# Mutations in an antibody Fv against TruD

The target was tRNA pseudouridine(13) synthase TruD from Gammaproteobacteria.

Target sequence, possibly a single domain: KAKPEHFKVVEELGYDFSGSGEQVMIRIRKTGENTSFVANELAKACGVKSKDVSWAGLKDRHAVTEHWLSVHMPQGKFPNLSLFLAQYPSIEVLAMQRHNKKLRPGDLRGNRFEVVLSEVTDVDDVLRRLAVVAQQGVPNY

Starting Fv, numbered sequentially along each chain: VH: QVQLVQSGAEVKKPGESVKVSCKASGYIFIFSDMHWVRQAPGQGLEWMGWIVVGSDKTQYNEKFKGRVTITADKSTSTAYMELSSLRSEDTAVYYCARLGPKYAYWGQGTTVTVSS VL: DIQMTQSPSSLSASVGDRVTITCKASQNIAILLAWYQQKPGKAPKLLISSAAVLASGVPSRFSGSGSGTDFTLTISSLQPEDFATYFCQQYFSNRWTFGQGTKVEIK

Here is the predicted structure of the unmutated complex.
């Protein structure tokens, strides 16, 4: 039985952030969590509406995922997420930066997958499974 | 249970190199990163660089640019830090560490003494 | 580089005292700040991350606060095992920097 720890998805946007602007870019790592749920709870923690939080692609809740969320916070402050992080031990904040554009669907260059393989007994089956994992690196729309 | 076990103490002369190993256990090595931090006697902590084990991507503190190399051997779950062209001010305890927002696992430290 | 300045550099205190250590960043680092405890001859131990999130297994007498540039570590009632050196660390940039340390000594 696969565990979330055996499947890691790392989003790569392929561009750098501007360092200024109305968007707070927040890099998160989450284990076993739905992206839209995390975004809604983050919006509450930041004091913004759910529509003010965006992402480039959905990530499988059955994995450890690292990806960006953008939060529209025009006043220039970084949010204080200490209580939010204490409430959700499955979520970690890895970075925060400012940027002048929100994330939109398809804004990512791709995903990097790290998969633990155990009890490998059929080479063709392993190759078929790796092909499925590789296709998940295509931007979601 | 996460463990980081480092190689033993080293005594070196100026101009030589040192390579410190850090054997990891208790977690999935290729899904993690490894940081190297040193501490000179009576001084604070100084970050040297890190490696993303799965991709071998590295970043270094530019203070050490050209002198530090960080690598990982996935088959033995061992990270390495090599510091070349040693100077007396490189005398320090060198730590490997797996650091995150909610955890920190440090090796026991490796003392490197550089004296003529 | 982001400079991290701790104060005080050392302090003397008795068991039961409330101890406060501050850390100031040379630029806004949001909440991306950690606190560590280090005893002689030992590696640092994580106490607090994200400015105020207590690490696993760390007693509740430790607390952190702050955001932006000014951060505080508080020990509400000092215990014998708390005599150590304390460091702050920013991880806002990939180039990590640490405060110079605060030594907490028995009075």
């Amino acid at each position: 039985k696969a565990k979330p720890e055996h499947f890691k998805v790392v989003e790569e946007l392929g561009y750098d952030f501007s360092g200024s602007g109305e968007q707070v870019m927040i890099r998160i790592r989450k284990t076993g969590e739905n992206t839209s749920f995390v975004a809604n709870e983050l919006a509450k923690a930041c004091g913004v509406k759910s529509k003010d939080v965006s992402w480039a692609g959905l990530k499988d809740r059955h994995a450890v995922t690292e990806h960006w969320l953008s939060v529209h916070m025009p006043q220039g402050k970084f949010p204080n997420l200490s209580l939010f992080l204490a409430q959700y031990p499955s979520i970690e904040v890895l970075a925060m930066q400012r940027h002048n554009k929100k994330l939109r669907p398809g804004d990512l260059r791709g995903n990097r997958f790290e998969v633990v393989l155990s009890e490998v007994t059929d080479v063709d089956d392993v190759l078929r499974r790796l092909a499925v994992v590789a296709q998940q690196g295509v931007p979601n729309y | 249970q996460v463990q980081l076990v480092q190689s033993g103490a080293e005594v070196k002369k100026p101009g030589e190199s040192v390579k410190v190993s850090c054997k990891a256990s208790g977690y999935i090595f290729i899904f993690s990163d490894m940081h190297w931090v040193r501490q000179a006697p009576g001084q604070g902590l100084e970050w040297m660089g890190w490696i993303v084990v799965g991709s071998d991507k590295t970043q270094y503190n530019e203070k050490f640019k050209g002198r530090v190399t960080i690598t990982a051997d996935k088959s033995t779950s061992t990270a390495y830090m090599e510091l070349s062209s040693l100077r007396s001010e490189d005398t320090a305890v060198y730590y490997c560490a797996r650091l995150g927002p909610k955890y920190a696992y440090w090796g026991q430290g490796t003392t490197v003494t550089v004296s003529s | 580089d982001i400079q991290m300045t701790q104060s005080p550099s050392s302090l003397s205190a008795s068991v039961g005292d409330r101890v406060t250590i501050t850390c100031k960043a040379s630029q806004n680092i949001a909440i991306l700040l950690a606190w560590y405890q280090q005893k002689p001859g030992k590696a640092p131990k994580l106490l607090i991350s994200s400015a105020a999130v207590l690490a696993s297994g760390v007693p509740s007498r430790f607390s952190g606060s702050g955001s932006g540039t000014d951060f505080t570590l508080t020990i509400s009632s000092l215990q014998p095992e708390d005599f150590a050196t304390y460091f702050c660390q920013q991880y806002f940039s990939n180039r990590w920097t640490f405060g110079q340390g605060t030594k907490v000594e028995i009075k």

Every structure and effect on binding described here was computed rather than measured.

## Phenylalanine in place of light-chain Ile31, tryptophan in place of light-chain Tyr91

In the starting design, the first reference, Ile31 lay against target Asn80, Leu81 and Met96, while Tyr91 only grazed target Val93 and Leu94. The double variant ranked better and became the reference.

Phe31 added target Pro79, Leu85 and Val93, and Trp91 settled against Val93 and Leu94, although light-chain Leu32 lost target Ala95. Fuller coverage of this hydrophobic surface may have helped, but neither mutation could be credited alone.

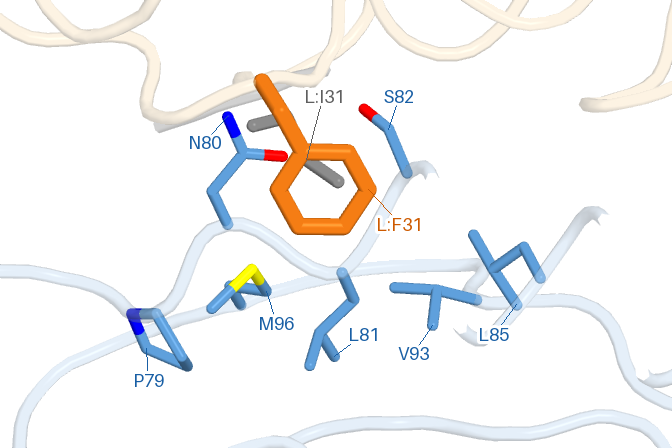
Phenylalanine in place of light-chain Ile31 near target Leu81, Leu85 and Met96, with the old side chain gray, the new one orange and target residues blue. These views use one predicted model apiece and draw its polar contacts as dashes; the text follows the consensus of the predictions, so the two can differ.

## Lysine in place of heavy-chain Ile28

Ile28, in CDR-H1, rested on target Val116. Lysine here was expected to reduce affinity. It reached target Glu5 and formed a salt bridge with Glu119, which apparently did not repay the lost hydrophobic contact.

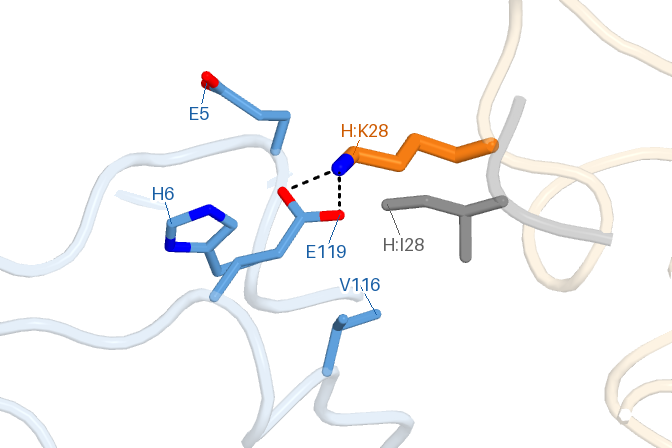
Lysine in place of heavy-chain Ile28, with target Glu5, Val116 and Glu119.

## Aspartate in place of heavy-chain Ile28

The same isoleucine on target Val116 gave way to an acid, and the variant ranked worse. Asp28 lay against the like-charged target Glu114, and heavy-chain Arg98 came near target Arg29. Heavy-chain Phe31 lost target His6, Phe7 and its backbone hydrogen bond to Lys8. With either charge disfavored, position 28 probably preferred a nonpolar side chain.

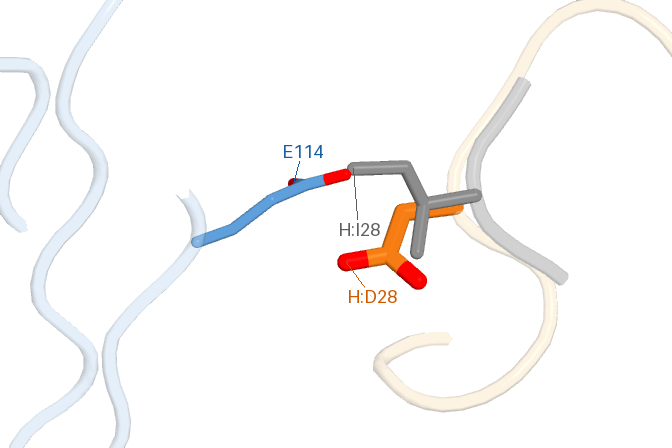
Aspartate in place of heavy-chain Ile28 near target Glu114, with the old binder overlaid on the new pose.

## Valine in place of light-chain Ser50

Ser50, in CDR-L2, made a backbone hydrogen bond to target Ser82. Valine was predicted to be harmless but no improvement, so the reference stood. The bond survived, as suited a backbone interaction, and added packing against target Ser82 and Leu85 brought no evident benefit.

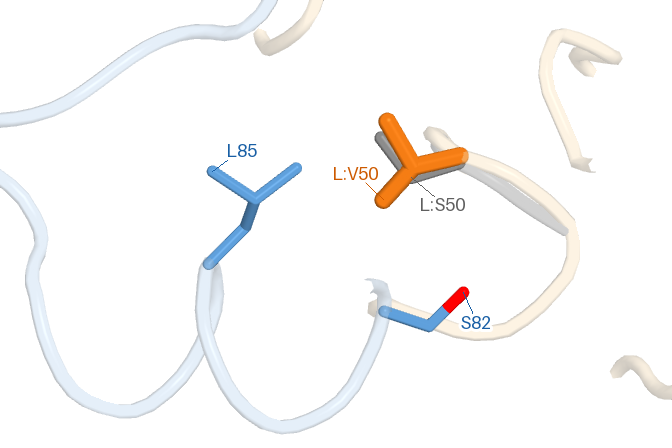
Valine in place of light-chain Ser50, beside target Ser82 and Leu85.

## Serine in place of light-chain Phe92

Phe92, in CDR-L3, leaned on target Phe78. The serine variant was a far poorer predicted binder. Ser92 merely brushed target Met96, suggesting that the lost aromatic pairing was an anchor that a small polar group could not replace.

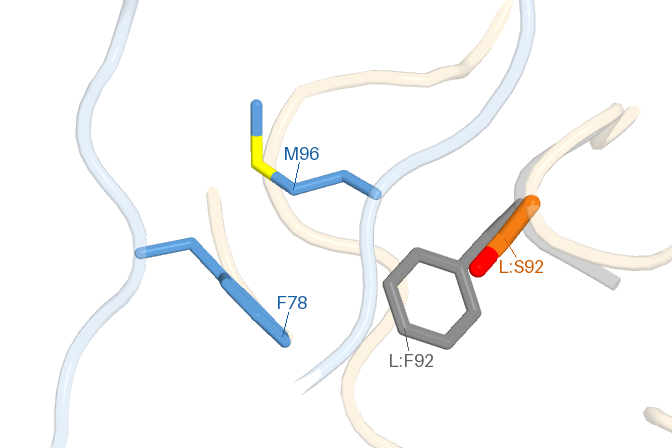
Serine in place of light-chain Phe92, with target Phe78 and Met96.

## Asparagine in place of heavy-chain Ser55, tyrosine in place of light-chain Trp91

Ser55, in CDR-H2, skimmed target Arg112 and Glu114, while Trp91 covered target Val93 and Leu94. This variant ranked far worse. It could not be placed reliably on the target, so no contacts explained the result. Undoing the tryptophan was a plausible cause, but the asparagine could also have contributed.

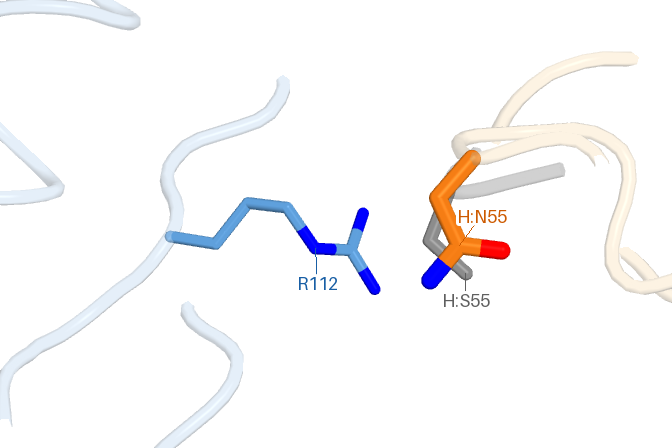
Asparagine in place of heavy-chain Ser55, near target Arg112.

## Leucine in place of light-chain Ala52

Ala52, in CDR-L2, had only marginal contact with target Ser82. With leucine, expected affinity was essentially unchanged, and the mutation was not kept. Leu52 reached target Ser82 and Leu83, perhaps too peripherally to matter.

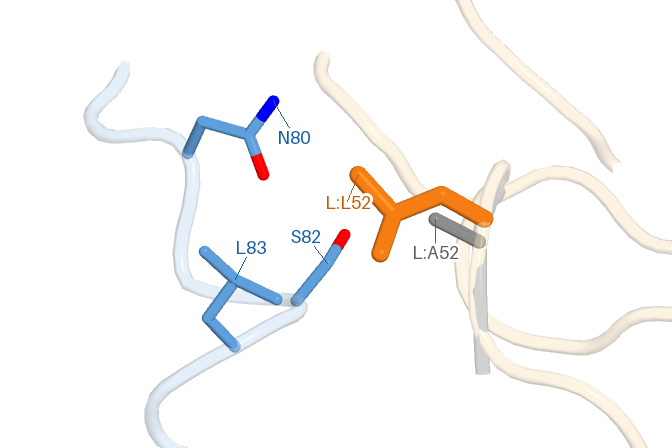
Leucine in place of light-chain Ala52, with target Asn80, Ser82 and Leu83.

## Asparagine in place of light-chain Ala52

A polar side chain next replaced the alanine that grazed target Ser82. The result was expected to be a weaker binder. Asn52 did hydrogen-bond to Ser82, but that bond may not have covered the cost of stripping water from the amide.

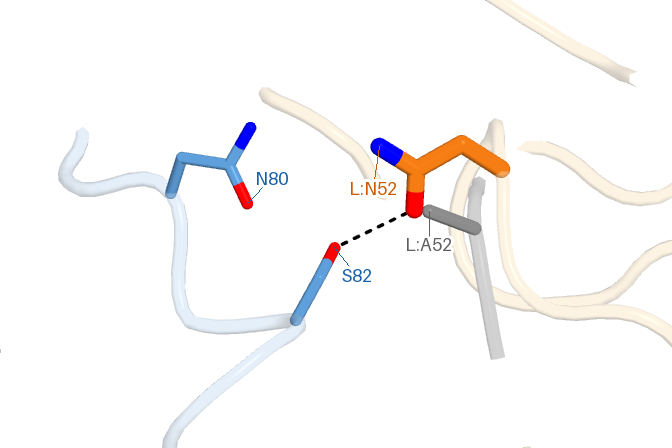
Asparagine in place of light-chain Ala52, near target Asn80 and Ser82.

## Arginine in place of heavy-chain Lys102

Lys102, in CDR-H3, hydrogen-bonded to the backbone of target Leu85, Tyr88, Pro89 and Ile91, and lay against Leu85 and Glu92. Arginine was expected to enhance affinity and was carried forward.

Arg102 kept these interactions and added packing against target Pro89. Its broad, flat guanidinium group probably suited the carbonyls at the end of the target helix while covering more surface.

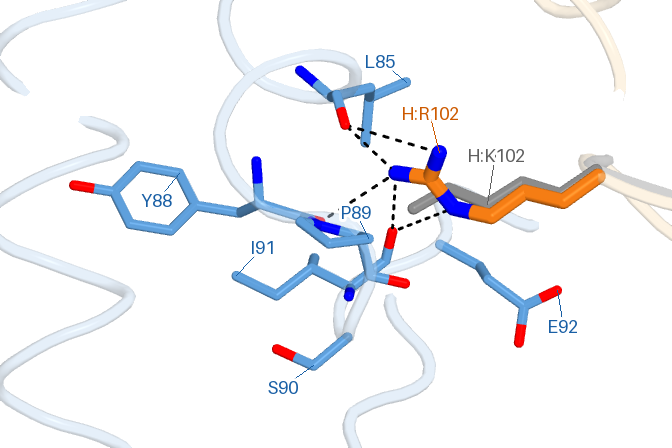
Arginine in place of heavy-chain Lys102, among target Leu85, Tyr88, Pro89 and Ile91.

## Serine in place of heavy-chain Pro101, leucine in place of light-chain Phe31

Pro101 sat on target Glu92 and Leu94, and Phe31 spanned target Asn80, Leu81, Leu85, Val93 and Met96. Together the mutations were predicted to be very harmful.

Ser101 traded the proline's packing for a hydrogen bond to the target Val93 backbone, while Leu31 lost Leu85 and Val93. Removing the rigid proline may have loosened CDR-H3, though the two effects were not separated.

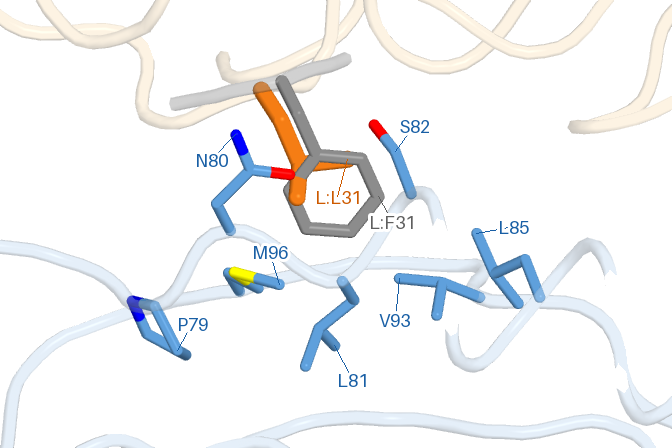
Leucine in place of light-chain Phe31, with target Leu81, Leu85, Val93 and Met96.

## Leucine in place of heavy-chain Arg102

Arg102 held the target backbone at Leu85, Tyr88, Pro89 and Ile91. Leucine made a poorer predicted binder. It scarcely reached target Pro89, Ile91 and Glu92, and its side chain could donate no hydrogen bonds. A new contact between light-chain Val53 and target Ala86 apparently did not compensate.

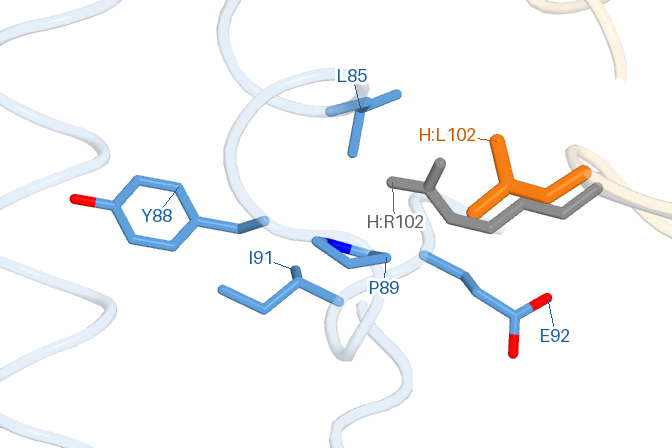
Leucine in place of heavy-chain Arg102, near target Pro89, Ile91 and Glu92.

## Tyrosine in place of light-chain Ala30, leucine in place of light-chain Phe31

In CDR-L1, Ala30 touched target Phe78, and Phe31 covered the patch around target Leu81 and Met96. The pair ranked worse than the reference.

Tyr30 contacted target Phe78 and Met96, while Leu31 kept only Leu81 and Met96. Light-chain Val53 gained target Leu85, and light-chain Trp91 bonded to the target Leu94 backbone. However, light-chain Leu32, Ser50 and Phe92 lost their interactions with target Met96, Ser82 and Phe78, respectively. The bulky tyrosine may have displaced Phe92, but it was not tested alone.

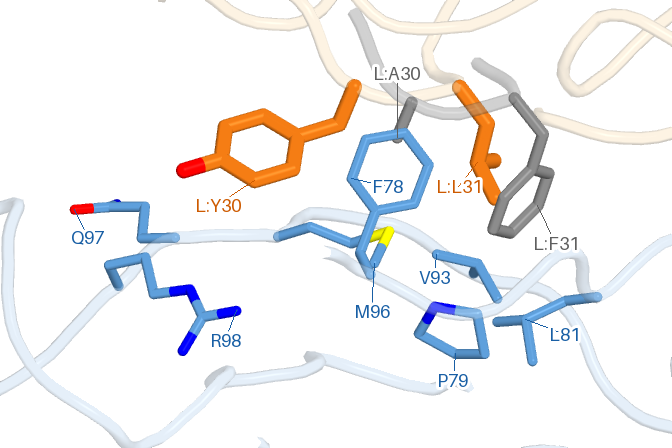
Tyrosine and leucine in place of light-chain Ala30 and Phe31, with target Phe78, Leu81 and Met96.

## Glutamate in place of light-chain Ser50

Ser50 still offered its backbone hydrogen bond to target Ser82. Glutamate was predicted to be harmful. It kept the bond and touched target Leu85, but heavy-chain Arg102 lost its packing against target Pro89 and Glu92. Since valine had been tolerated, the extra length or charge probably disturbed the arginine.

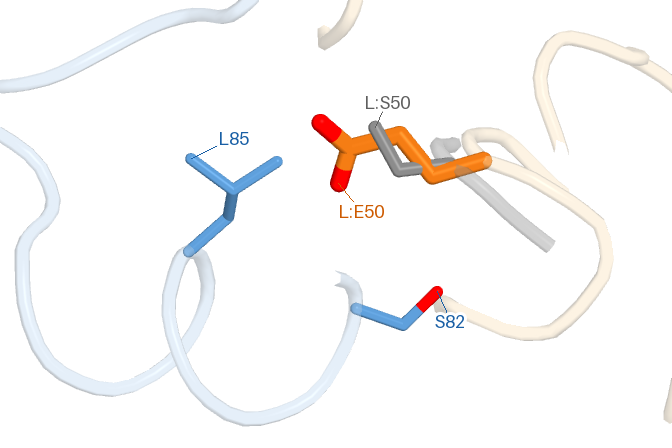
Glutamate in place of light-chain Ser50, beside target Ser82 and Leu85.

## Glutamine in place of heavy-chain Arg102

This mutation put a neutral amide where arginine bonded to the target backbone between Leu85 and Ile91. It was expected to reduce affinity. Gln102 only brushed target Leu85 and Ile91, while light-chain Val53 again met target Ala86. Polarity alone seemed insufficient without the reach and positive charge of lysine or arginine.

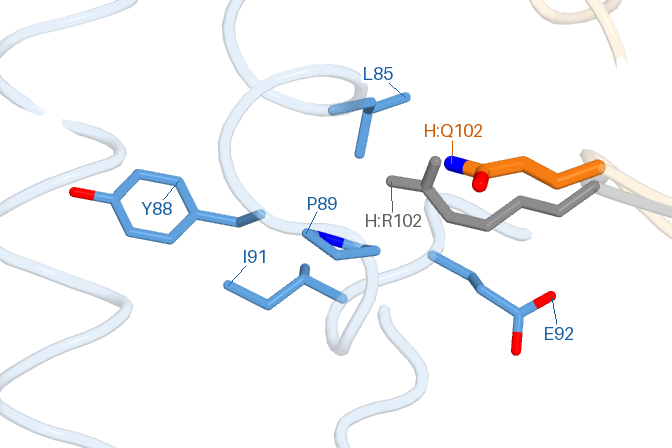
Glutamine in place of heavy-chain Arg102, with target Leu85, Pro89 and Ile91.

## Isoleucine in place of light-chain Phe31

Phe31 contacted target Asn80, Leu81, Leu85, Val93 and Met96. Restoring the starting isoleucine gave a better predicted binder, which became the reference.

Ile31 kept only Asn80, Leu81 and Met96, and light-chain Leu32 and Val53 lost target Met96 and Ser82, respectively. The contacts therefore did not explain the gain. The result did suggest that light-chain Trp91, which remained, had driven the first variant's improvement.

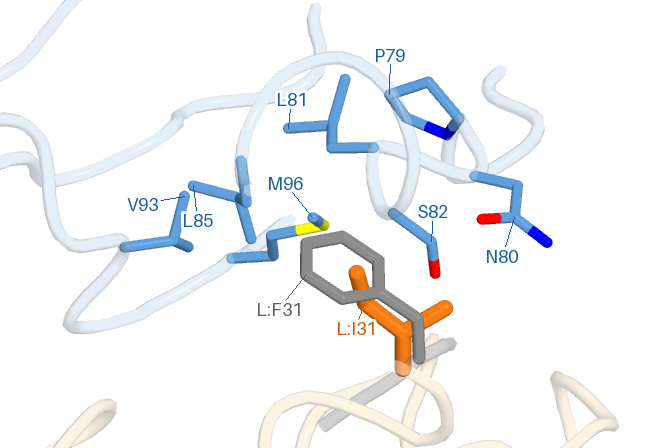
Isoleucine in place of light-chain Phe31, near target Asn80, Leu81 and Met96.

## Aspartate in place of heavy-chain Ser55, serine in place of heavy-chain Gly100

Ser55 now rested against target Arg112, whereas Gly100 had no consistent target contact. The variant was expected to be a stronger binder, and both mutations entered the reference.

Asp55 formed a salt bridge with Arg112, despite lying near the like-charged target Glu12. Ser100 hydrogen-bonded to target Glu92, and light-chain Trp91 gained a bond to the target Val93 backbone. Giving the charged target side chains polar partners probably helped, although each mutation's share was unknown.

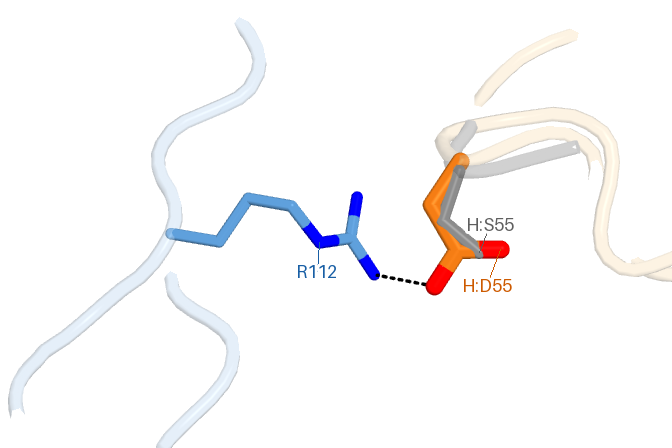
Aspartate in place of heavy-chain Ser55, beside target Arg112.

## Tyrosine in place of heavy-chain Pro101

Pro101 lay against target Glu92 and Leu94. With tyrosine there, the variant ranked far worse.

Tyr101 contacted target Leu81, Leu85 and Val93 and bonded to the backbone of Leu81 and Val93, but the binder shifted. Heavy-chain Ile28 left target His6 and Val116 for Glu5, and heavy-chain Ser100 lost its bond to target Glu92. New contacts from heavy-chain Ile30 and Phe31 to target Val116 and Arg29 did not rescue it. As the earlier serine had hinted, proline's compact, rigid ring probably kept the loop seated.

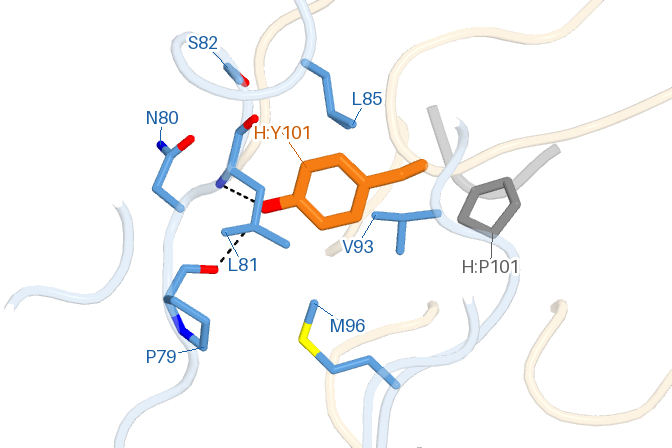
Tyrosine in place of heavy-chain Pro101 near target Leu81, Leu85 and Val93, with the old binder overlaid on the new pose.

## The final design and what the predictions favored

The best design carried heavy-chain Asp55, Ser100 and Arg102 and light-chain Trp91. It ranked far better than the start, and its interface was modelled with confidence.

Final sequence: VH: QVQLVQSGAEVKKPGESVKVSCKASGYIFIFSDMHWVRQAPGQGLEWMGWIVVGDDKTQYNEKFKGRVTITADKSTSTAYMELSSLRSEDTAVYYCARLSPRYAYWGQGTTVTVSS VL: DIQMTQSPSSLSASVGDRVTITCKASQNIAILLAWYQQKPGKAPKLLISSAAVLASGVPSRFSGSGSGTDFTLTISSLQPEDFATYFCQQWFSNRWTFGQGTKVEIK

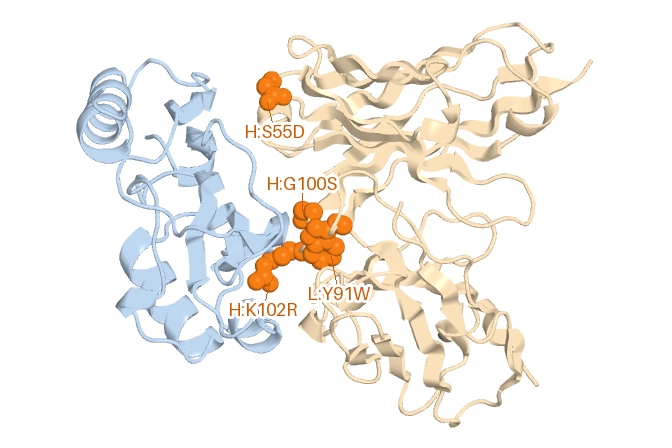
The final complex, with the target pale blue, the binder pale orange and side chains that differ from the start as orange spheres.

On the light chain, the predictions favored hydrophobic coverage: aromatic Phe92 on target Phe78, flanked by Asn28 and a small Ala30, with Ile31 on target Asn80 and Leu81 and Leu32 on target Val93 and Ala95. Tryptophan appeared preferable at position 91, beside target Val93.

On the heavy chain, they favored compact Pro101 on target Glu92 and Leu94, and a long, positive hydrogen-bond donor at 102, preferably arginine, for the target backbone from Leu85 to Ile91. Nonpolar Ile28 and Phe31 covered the region around target His6 and Val116. Asp55 and Ser100, favored as a pair, met target Arg112 and Glu92.

The predictions argued against charge at heavy-chain 28, bulk at 101 and neutral replacements at 102. They also disfavored glutamate at light-chain 50, asparagine at 52 and loss of the ring at 92. Extra hydrophobic packing from CDR-L2 brought no predicted gain, and new contacts generally did not make up for dislodged anchors.